# Design review: a helical minibinder against a Dermacoccus TetR-family protein

The binder covered a mostly helical, largely hydrophobic surface of the tetracycline repressor TetR C-terminal domain-containing protein from Dermacoccus. Leucines and phenylalanines made up much of this surface, alongside a helical stretch rich in glycine and alanine and a scattering of charged residues. The binder, an 84-residue miniprotein, met it with its first two helices. All structures and binding effects described here were computed, and however plausible, none was measured.

Target sequence: MFWEGIGQHLLRLDLTDRHRFQAVSAVVNYVVGMGAQMAIEQAPEPEPGENPDEMRERYLGEWADTWMQRDPEVFPFAHSMAPIFRDHDDFEQFVAGLDLILAGLERQAGLA

Starting binder sequence: PPESQLSPSRKTFNKLKRALYKVVDFVKRLVKKIKKKLGISDPEKYEEAAAKNLAVADELMAEVLNNDVTEEEADAMVEKILAV

The predicted pose of the binder on its target:
């Protein structure tokens, strides 16, 4: 059980049990939730001979183009993020989100 | 500083962090193989199968977390999930 494996590491850190419960829940929900989201994410239709990586690149480009077509006075963040979204890597994004959670855990454990 | 000079708590945290990076890599491989094997011919069946495969992966994520799993072993674990 993934929950239990993470929790056993947390028992060896200087944390409250409330903080342990919150940390394990956050990590499990993030990893499983991101995995599930990435599994269902698809471009609308594959082009002939297109592999999954090519479909993803086209999908991201279509979304980024949509964001750039929005009114920048109403959607300034989407405009700022469109080039980043077009060019991001799934694994780097996955790790970056985990790192945010782990930075919070590191602080709670008195290590940062 | 070198690992040998870190506190026990720092060693534990670093070990957990490294283990979770291995799990994230395993999940990325699993997702990639799910997409390749299932295709997009039936979106409803695709979503159902993908959710089932991720739910079954719990014990394998625990194994990757707790053990030094090689790339070949991780690939074999992914193929085993997809055979079900």

In the starting model, binder helix 1 ran from target Leu13 and Leu102, across Phe91 and Phe94, to Met38 and Ala39. Helix 2 returned past target Ile40 and Ala36 to Met1 and Phe2. Each round made substitutions in the best design so far and was judged against it.

## Round 1: F13K+D25A

With F13K+D25A, predicted affinity fell sharply, and the starting design was retained. Binder Phe13 had nestled among target Leu13, Leu102, Leu105, Glu106 and Leu111, whereas binder Asp25 had only grazed target Phe91. The variant could not be placed reliably on the target, so its contacts were unknown. Putting a charged lysine into a leucine-rich patch was the likelier cause, although neither substitution was tested alone.

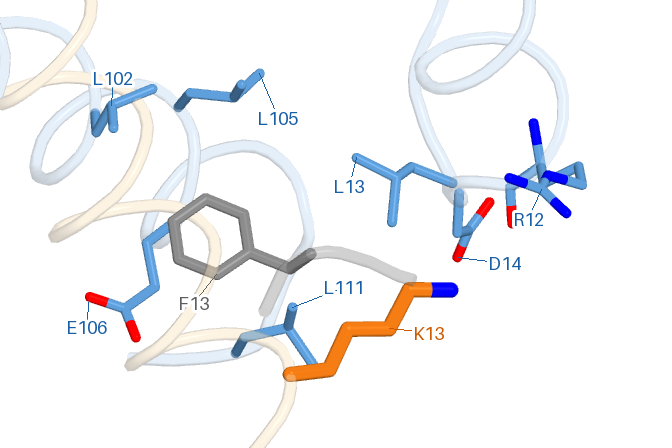
F13K, with the variant laid onto the earlier design's pose, showing the old side chain in gray, the new one in orange and target residues, including Leu13, Leu102, Leu105 and Leu111, in blue. Dashes in these pictures mark polar contacts in a single prediction; some don't hold up in repeat predictions, and the text doesn't count them.

## Round 2: K28M+L54F

The K28M+L54F variant was predicted to bind better and became the best design so far. On binder helix 1, Lys28 had rested against target Phe91; Met28 kept that contact and also reached target Met38, Asp90 and Phe94. On helix 2, Phe54 lay over target Gly35 and Ala36, as the leucine had. Binder Leu20 also picked up target Leu102.

A flexible, uncharged methionine plausibly suited the aromatic patch better than lysine, and a flat ring can sit closely against a helix with such small side chains. The gain could not be assigned to either substitution, and both were carried forward.

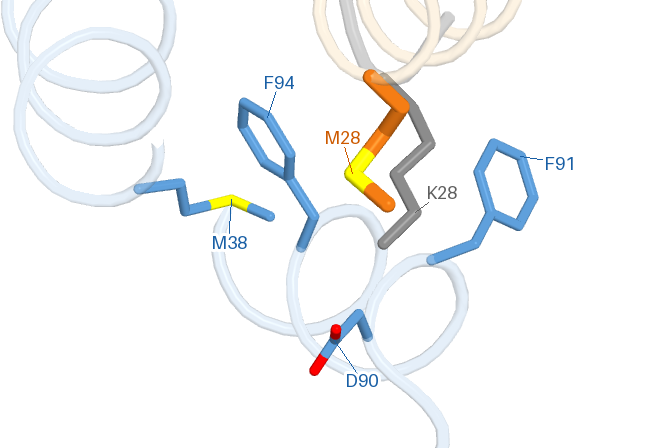
K28M beside target Met38, Asp90, Phe91 and Phe94.

## Round 3: D25F

D25F was expected to give a weaker binder and was dropped. On binder helix 1, Asp25 had been at the fringe of target Phe91, and the new phenylalanine packed against that ring. Contact between aromatic rings is often favorable, so the contacts did not explain the decline.

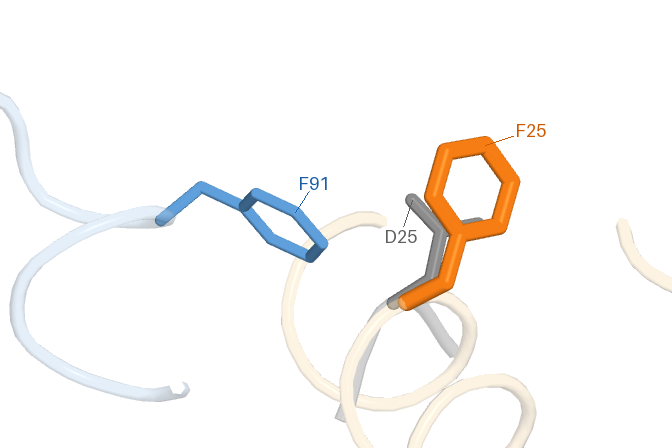
D25F next to target Phe91.

## Round 4: V24W+V31L

V24W+V31L brought a large fall in predicted affinity, and neither substitution was kept. Binder Val24, in the middle of helix 1, had fitted against target Phe91 and Phe94. Tryptophan extended further, to target Met34, Gly35 and Met38. Binder Leu31 still met target Met38 and Ala39 but lacked the valine's contact with Gly35.

Contacts changed along the whole helix. Binder Thr12, Leu20 and Tyr21 lost their packing with target His9, Leu102 and Asp99, respectively, while the additions included a salt bridge from binder Lys17 to target Asp99. This suggested that extra bulk at one or both positions had shifted a helix that already fitted closely.

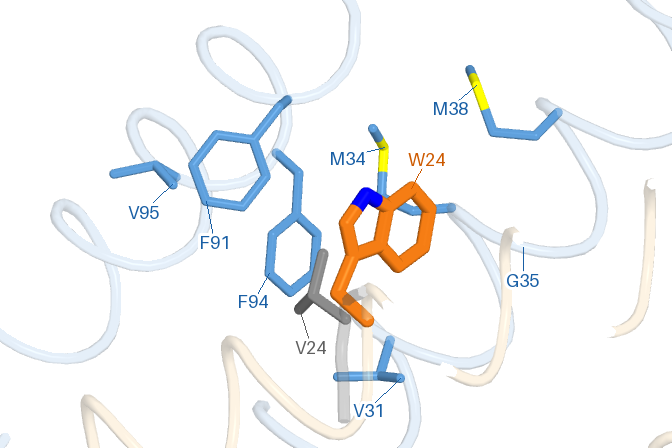
V24W among target residues including Met34, Gly35, Met38, Phe91 and Phe94.

## Round 5: A19G

Predicted affinity rose with A19G, which joined K28M+L54F in the best design so far. Neither alanine nor glycine at this helix 1 position made a lasting contact with the target. Elsewhere, binder Asn66 gained a hydrogen bond to target His9, and binder Tyr46 stopped packing against target Ala39. Glycine usually destabilizes a helix, and the local contacts offered no reason for the gain; a small adjustment in how the helices sat was one possibility.

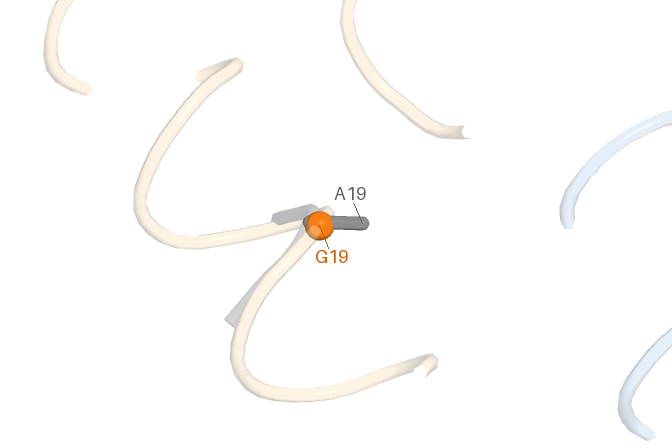
A19G, with no target residue near enough to be drawn.

## Round 6: D58T

D58T left predicted affinity essentially unchanged and was not adopted. Binder Asp58, on helix 2, had leaned on target Met1 and hydrogen-bonded to the backbone of Phe2. Threonine only brushed target Phe2 and Val32. Meanwhile, binder Tyr46 gained packing and a backbone hydrogen bond with target Ala39, and binder Met61 reached target Val32. These gains may have offset the loss, or the aspartate's hydrogen bond may have been worth little.

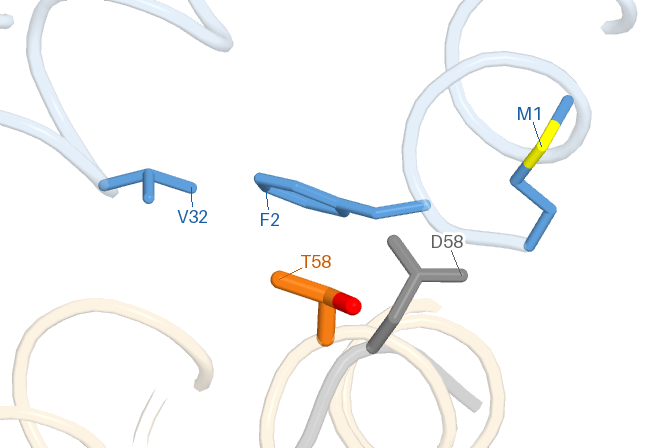
D58T with target Met1, Phe2 and Val32.

## Round 7: P43I

The P43I variant was predicted to bind worse, so proline stayed. Binder Pro43, at the start of helix 2, had made only glancing contact with target Gln42, and isoleucine was similarly marginal against target Ile40 and Gln42. These contacts explained little. Proline often suits the first turn of a helix, so the cost may have arisen in the binder's own structure.

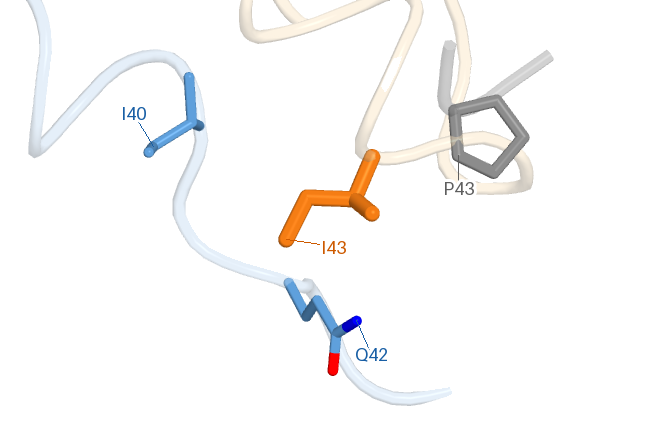
P43I near target Ile40 and Gln42.

## Round 8: E63I+A83S

E63I+A83S made no appreciable difference to predicted binding and was set aside. Binder positions 63, on helix 2, and 83, on helix 3, had no persistent target contact before or after. Binder Tyr46 gained a hydrogen bond to the backbone of target Ala39, without evident benefit. The result was consistent with both side chains lying outside the interface.

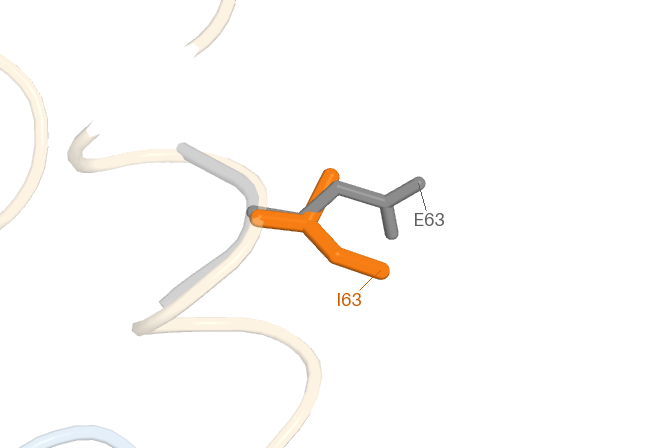
E63I, with no target residue within drawing range.

## Round 9: A50V

A50V was expected to make a stronger binder and was carried forward with the earlier three substitutions. Binder Ala50, on helix 2, had scarcely reached target Ala39 and Ile40. Valine packed against both, and against target Ala36. Binder Tyr46 gained the hydrogen bond to the backbone of target Ala39 while giving up contact with Ile40.

Valine's extra methyl groups probably filled a small hydrophobic gap between the helices. The Tyr46 hydrogen bond was a less convincing explanation, since it had also appeared in rounds 6 and 8 without a gain.

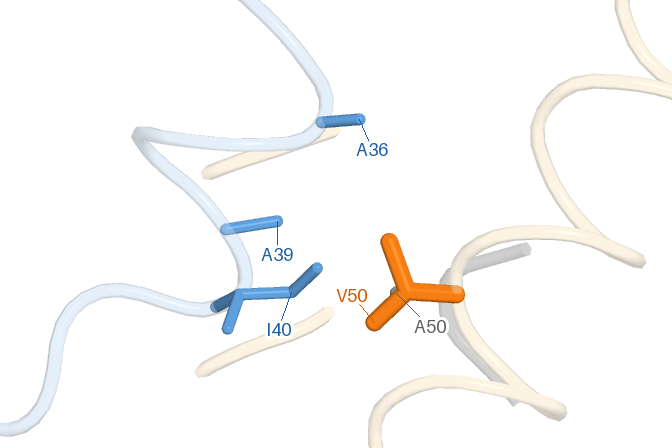
A50V facing target Ala36, Ala39 and Ile40.

## Round 10: V24T

With V24T, predicted affinity held roughly level, and valine was retained. Binder Thr24 kept the valine's packing with target Phe94 but not Phe91. Binder Met28 lost target Asp90, and binder Tyr46 regained target Ile40. Threonine is branched like valine and nearly the same size, so shape may have mattered more here than strict hydrophobicity. That reading also fitted the tryptophan variant of round 4.

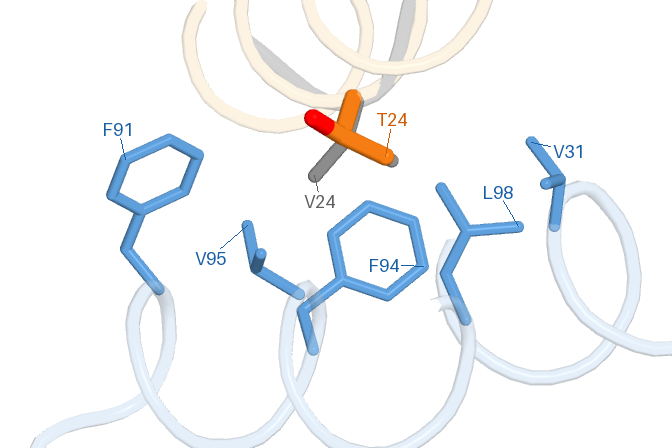
V24T amid target Val31, Phe91, Phe94, Val95 and Leu98.

## Round 11: V50M

V50M was predicted to bind far worse and was discarded. Where binder Val50 had sat against target Ala36, Ala39 and Ile40, methionine only skimmed Ala39. Its neighbors suffered too: binder Ile34 lost its packing with target Ala39, binder Tyr46 its hydrogen bond to that residue, and binder Phe54 its contact with target Ala36. The longer side chain apparently could not fit the space that valine filled and loosened this end of the interface, despite being hydrophobic.

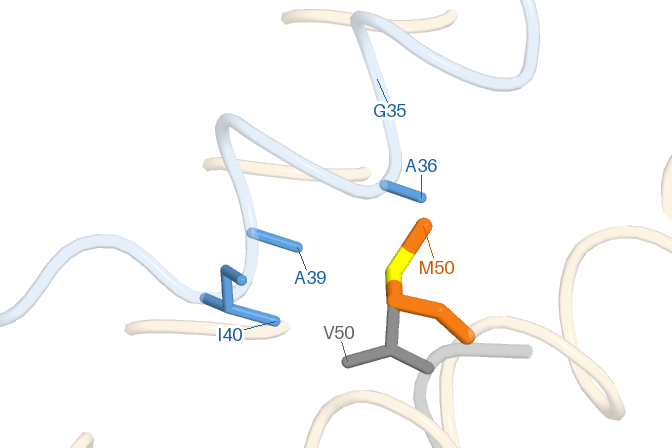
V50M alongside target Gly35, Ala36, Ala39 and Ile40.

## Round 12: D25Y

The D25Y variant was expected to bind about as well as the best design so far and did not replace it. Binder Tyr25 packed against target Phe91, which aspartate had hardly touched. Neither aromatic residue tried here therefore turned that contact into a predicted gain. Tyrosine's hydroxyl may have suited the interface edge better than phenylalanine's bare ring, though the two were tested in different backgrounds.

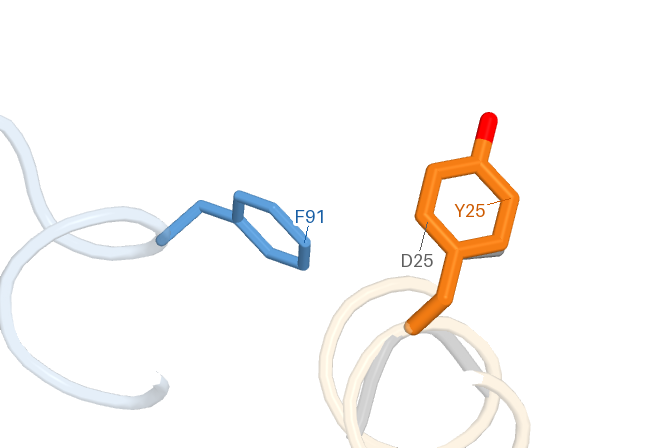
D25Y beside target Phe91.

## Round 13: V27N+E47H

Predicted affinity fell steeply with V27N+E47H, and the pair was rejected. Binder Val27, on helix 1, had lain against target Phe94; asparagine instead hydrogen-bonded to the backbone of target Val31. On helix 2, His47 failed to maintain the glutamate's contact with target Ile40. Binder Val24 also lost target Phe94, and binder Ile34 and Tyr46 lost their interactions with target Ala39.

New contacts with target Met34, Met38 and Glu41 evidently did not compensate. Burying a polar amide while uncovering target Phe94 was a plausible cost, but the histidine's share could not be separated.

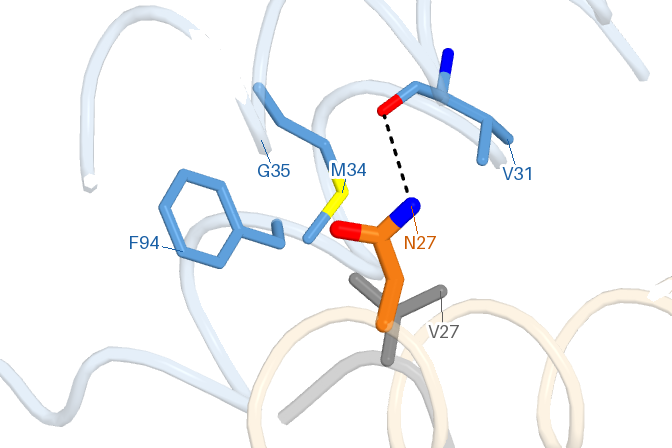
V27N with target Val31, Met34, Gly35 and Phe94.

## Round 14: E47W+E59W

E47W+E59W was expected to be a weaker binder and went no further. On binder helix 2, Trp47 contacted target Ile40, as the glutamate had. Binder Glu59 had hydrogen-bonded to the backbone of target Met1, which Trp59 merely grazed. The large rings thus found no new partners. The lost hydrogen bond or the removal of two negative charges may have contributed, with neither position isolated.

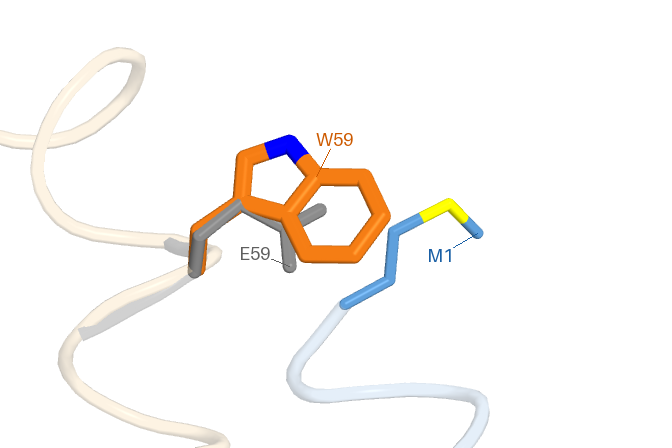
E59W near target Met1.

## Round 15: V50S+L65M

The V50S+L65M variant was predicted to bind much worse and was not kept. Binder Ser50 made only faint contact with target Ala36, Ala39 and Ile40, where valine had packed. Toward the other end of helix 2, Met65 preserved the leucine's contacts with target Gly5 and Ile6 and added Phe2. Given rounds 9 and 11, the small, polar serine was the stronger suspect, although a cost from methionine could not be excluded.

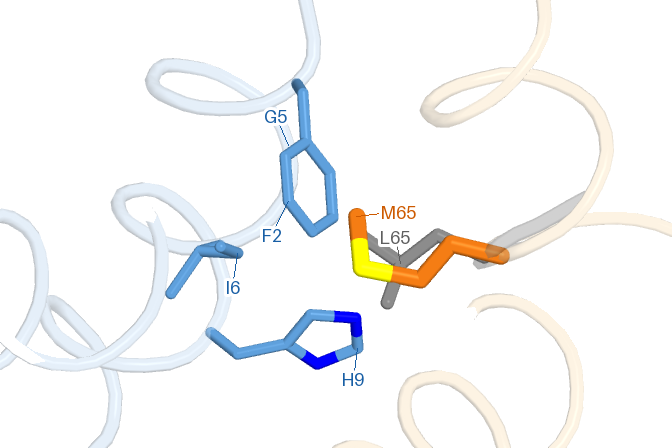
L65M next to target Phe2, Gly5, Ile6 and His9.

## Round 16: F13Y

F13Y had little effect on predicted affinity, and phenylalanine remained. Binder Tyr13 still packed with target Leu102, Leu105, Glu106 and Leu111, losing Leu13 but adding a hydrogen bond to the backbone of Leu102. In contrast to the lysine of round 1, tyrosine preserved the aromatic ring, which was probably what this patch required.

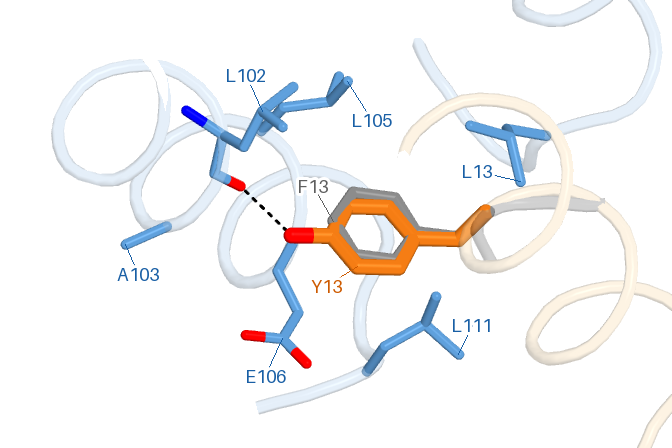
F13Y among target residues including Leu13, Leu102, Leu105, Glu106 and Leu111.

## Round 17: S9Y+Y21N

S9Y+Y21N left predicted binding about where it was and was not adopted. Early in binder helix 1, Ser9 had been only loosely associated with target Arg12, Leu13 and Leu111, whereas tyrosine packed along target Arg12, Leu13 and Asp14. Binder Tyr21 had covered target Val95, Leu98 and Asp99 and hydrogen-bonded to Asp99; asparagine retained just a light touch on Val95 and Leu98. A gain at one position may have balanced a loss at the other, or both effects may have been small.

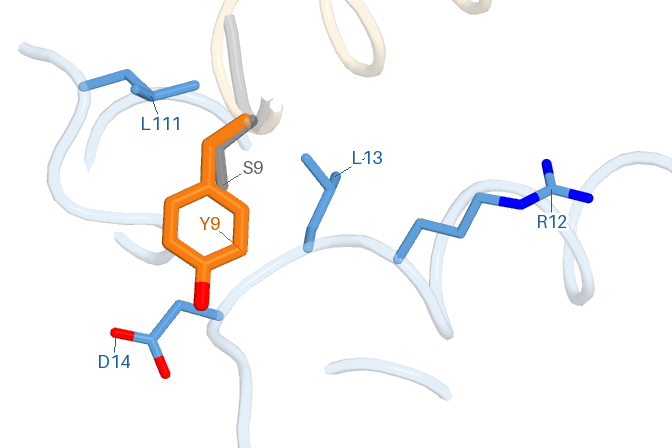
S9Y beside target Arg12, Leu13, Asp14 and Leu111.

## The best design and what the predictions favored

The best design overall came from round 9 and carried A19G+K28M+A50V+L54F. It was predicted to bind far better than the starting design, and its interface was modelled with confidence.

Final binder sequence: PPESQLSPSRKTFNKLKRGLYKVVDFVMRLVKKIKKKLGISDPEKYEEAVAKNFAVADELMAEVLNNDVTEEEADAMVEKILAV

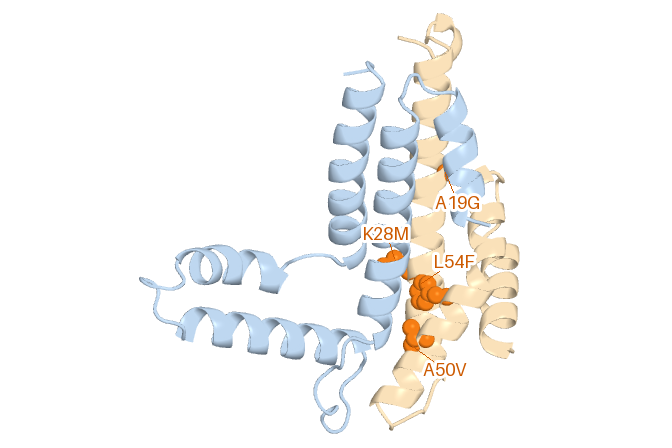
The whole final complex, with the target in pale blue, the binder in pale orange and the side chains that differ from the start as orange spheres.

The predictions favored a closely fitted hydrophobic face on binder helix 1. It had an aromatic ring at position 13 for the patch around target Leu102 and Leu105, and compact side chains over target Phe94: valine or threonine at 24 and valine at 27. Binder Leu20 was also central, and binder Arg10 formed a salt bridge with target Glu106, but neither was varied. Methionine at binder position 28, between target Met38 and Phe91, was favored jointly with phenylalanine at 54, over target Gly35 and Ala36. Glycine at binder position 19 helped for reasons that remained unclear.

On binder helix 2, the clearest preference was at position 50, where valine suited target Ala36, Ala39 and Ile40 better than the smaller alanine or the longer methionine. The predictions also favored keeping binder Pro43 and gave no reward for aromatic rings at 25. With the caution due to paired substitutions, they argued against charge at 13, extra bulk at 24 and 31, polar side chains at 27 and 50, and tryptophans at 47 and 59. In these models, the target was best served by nonpolar side chains sized to the space available.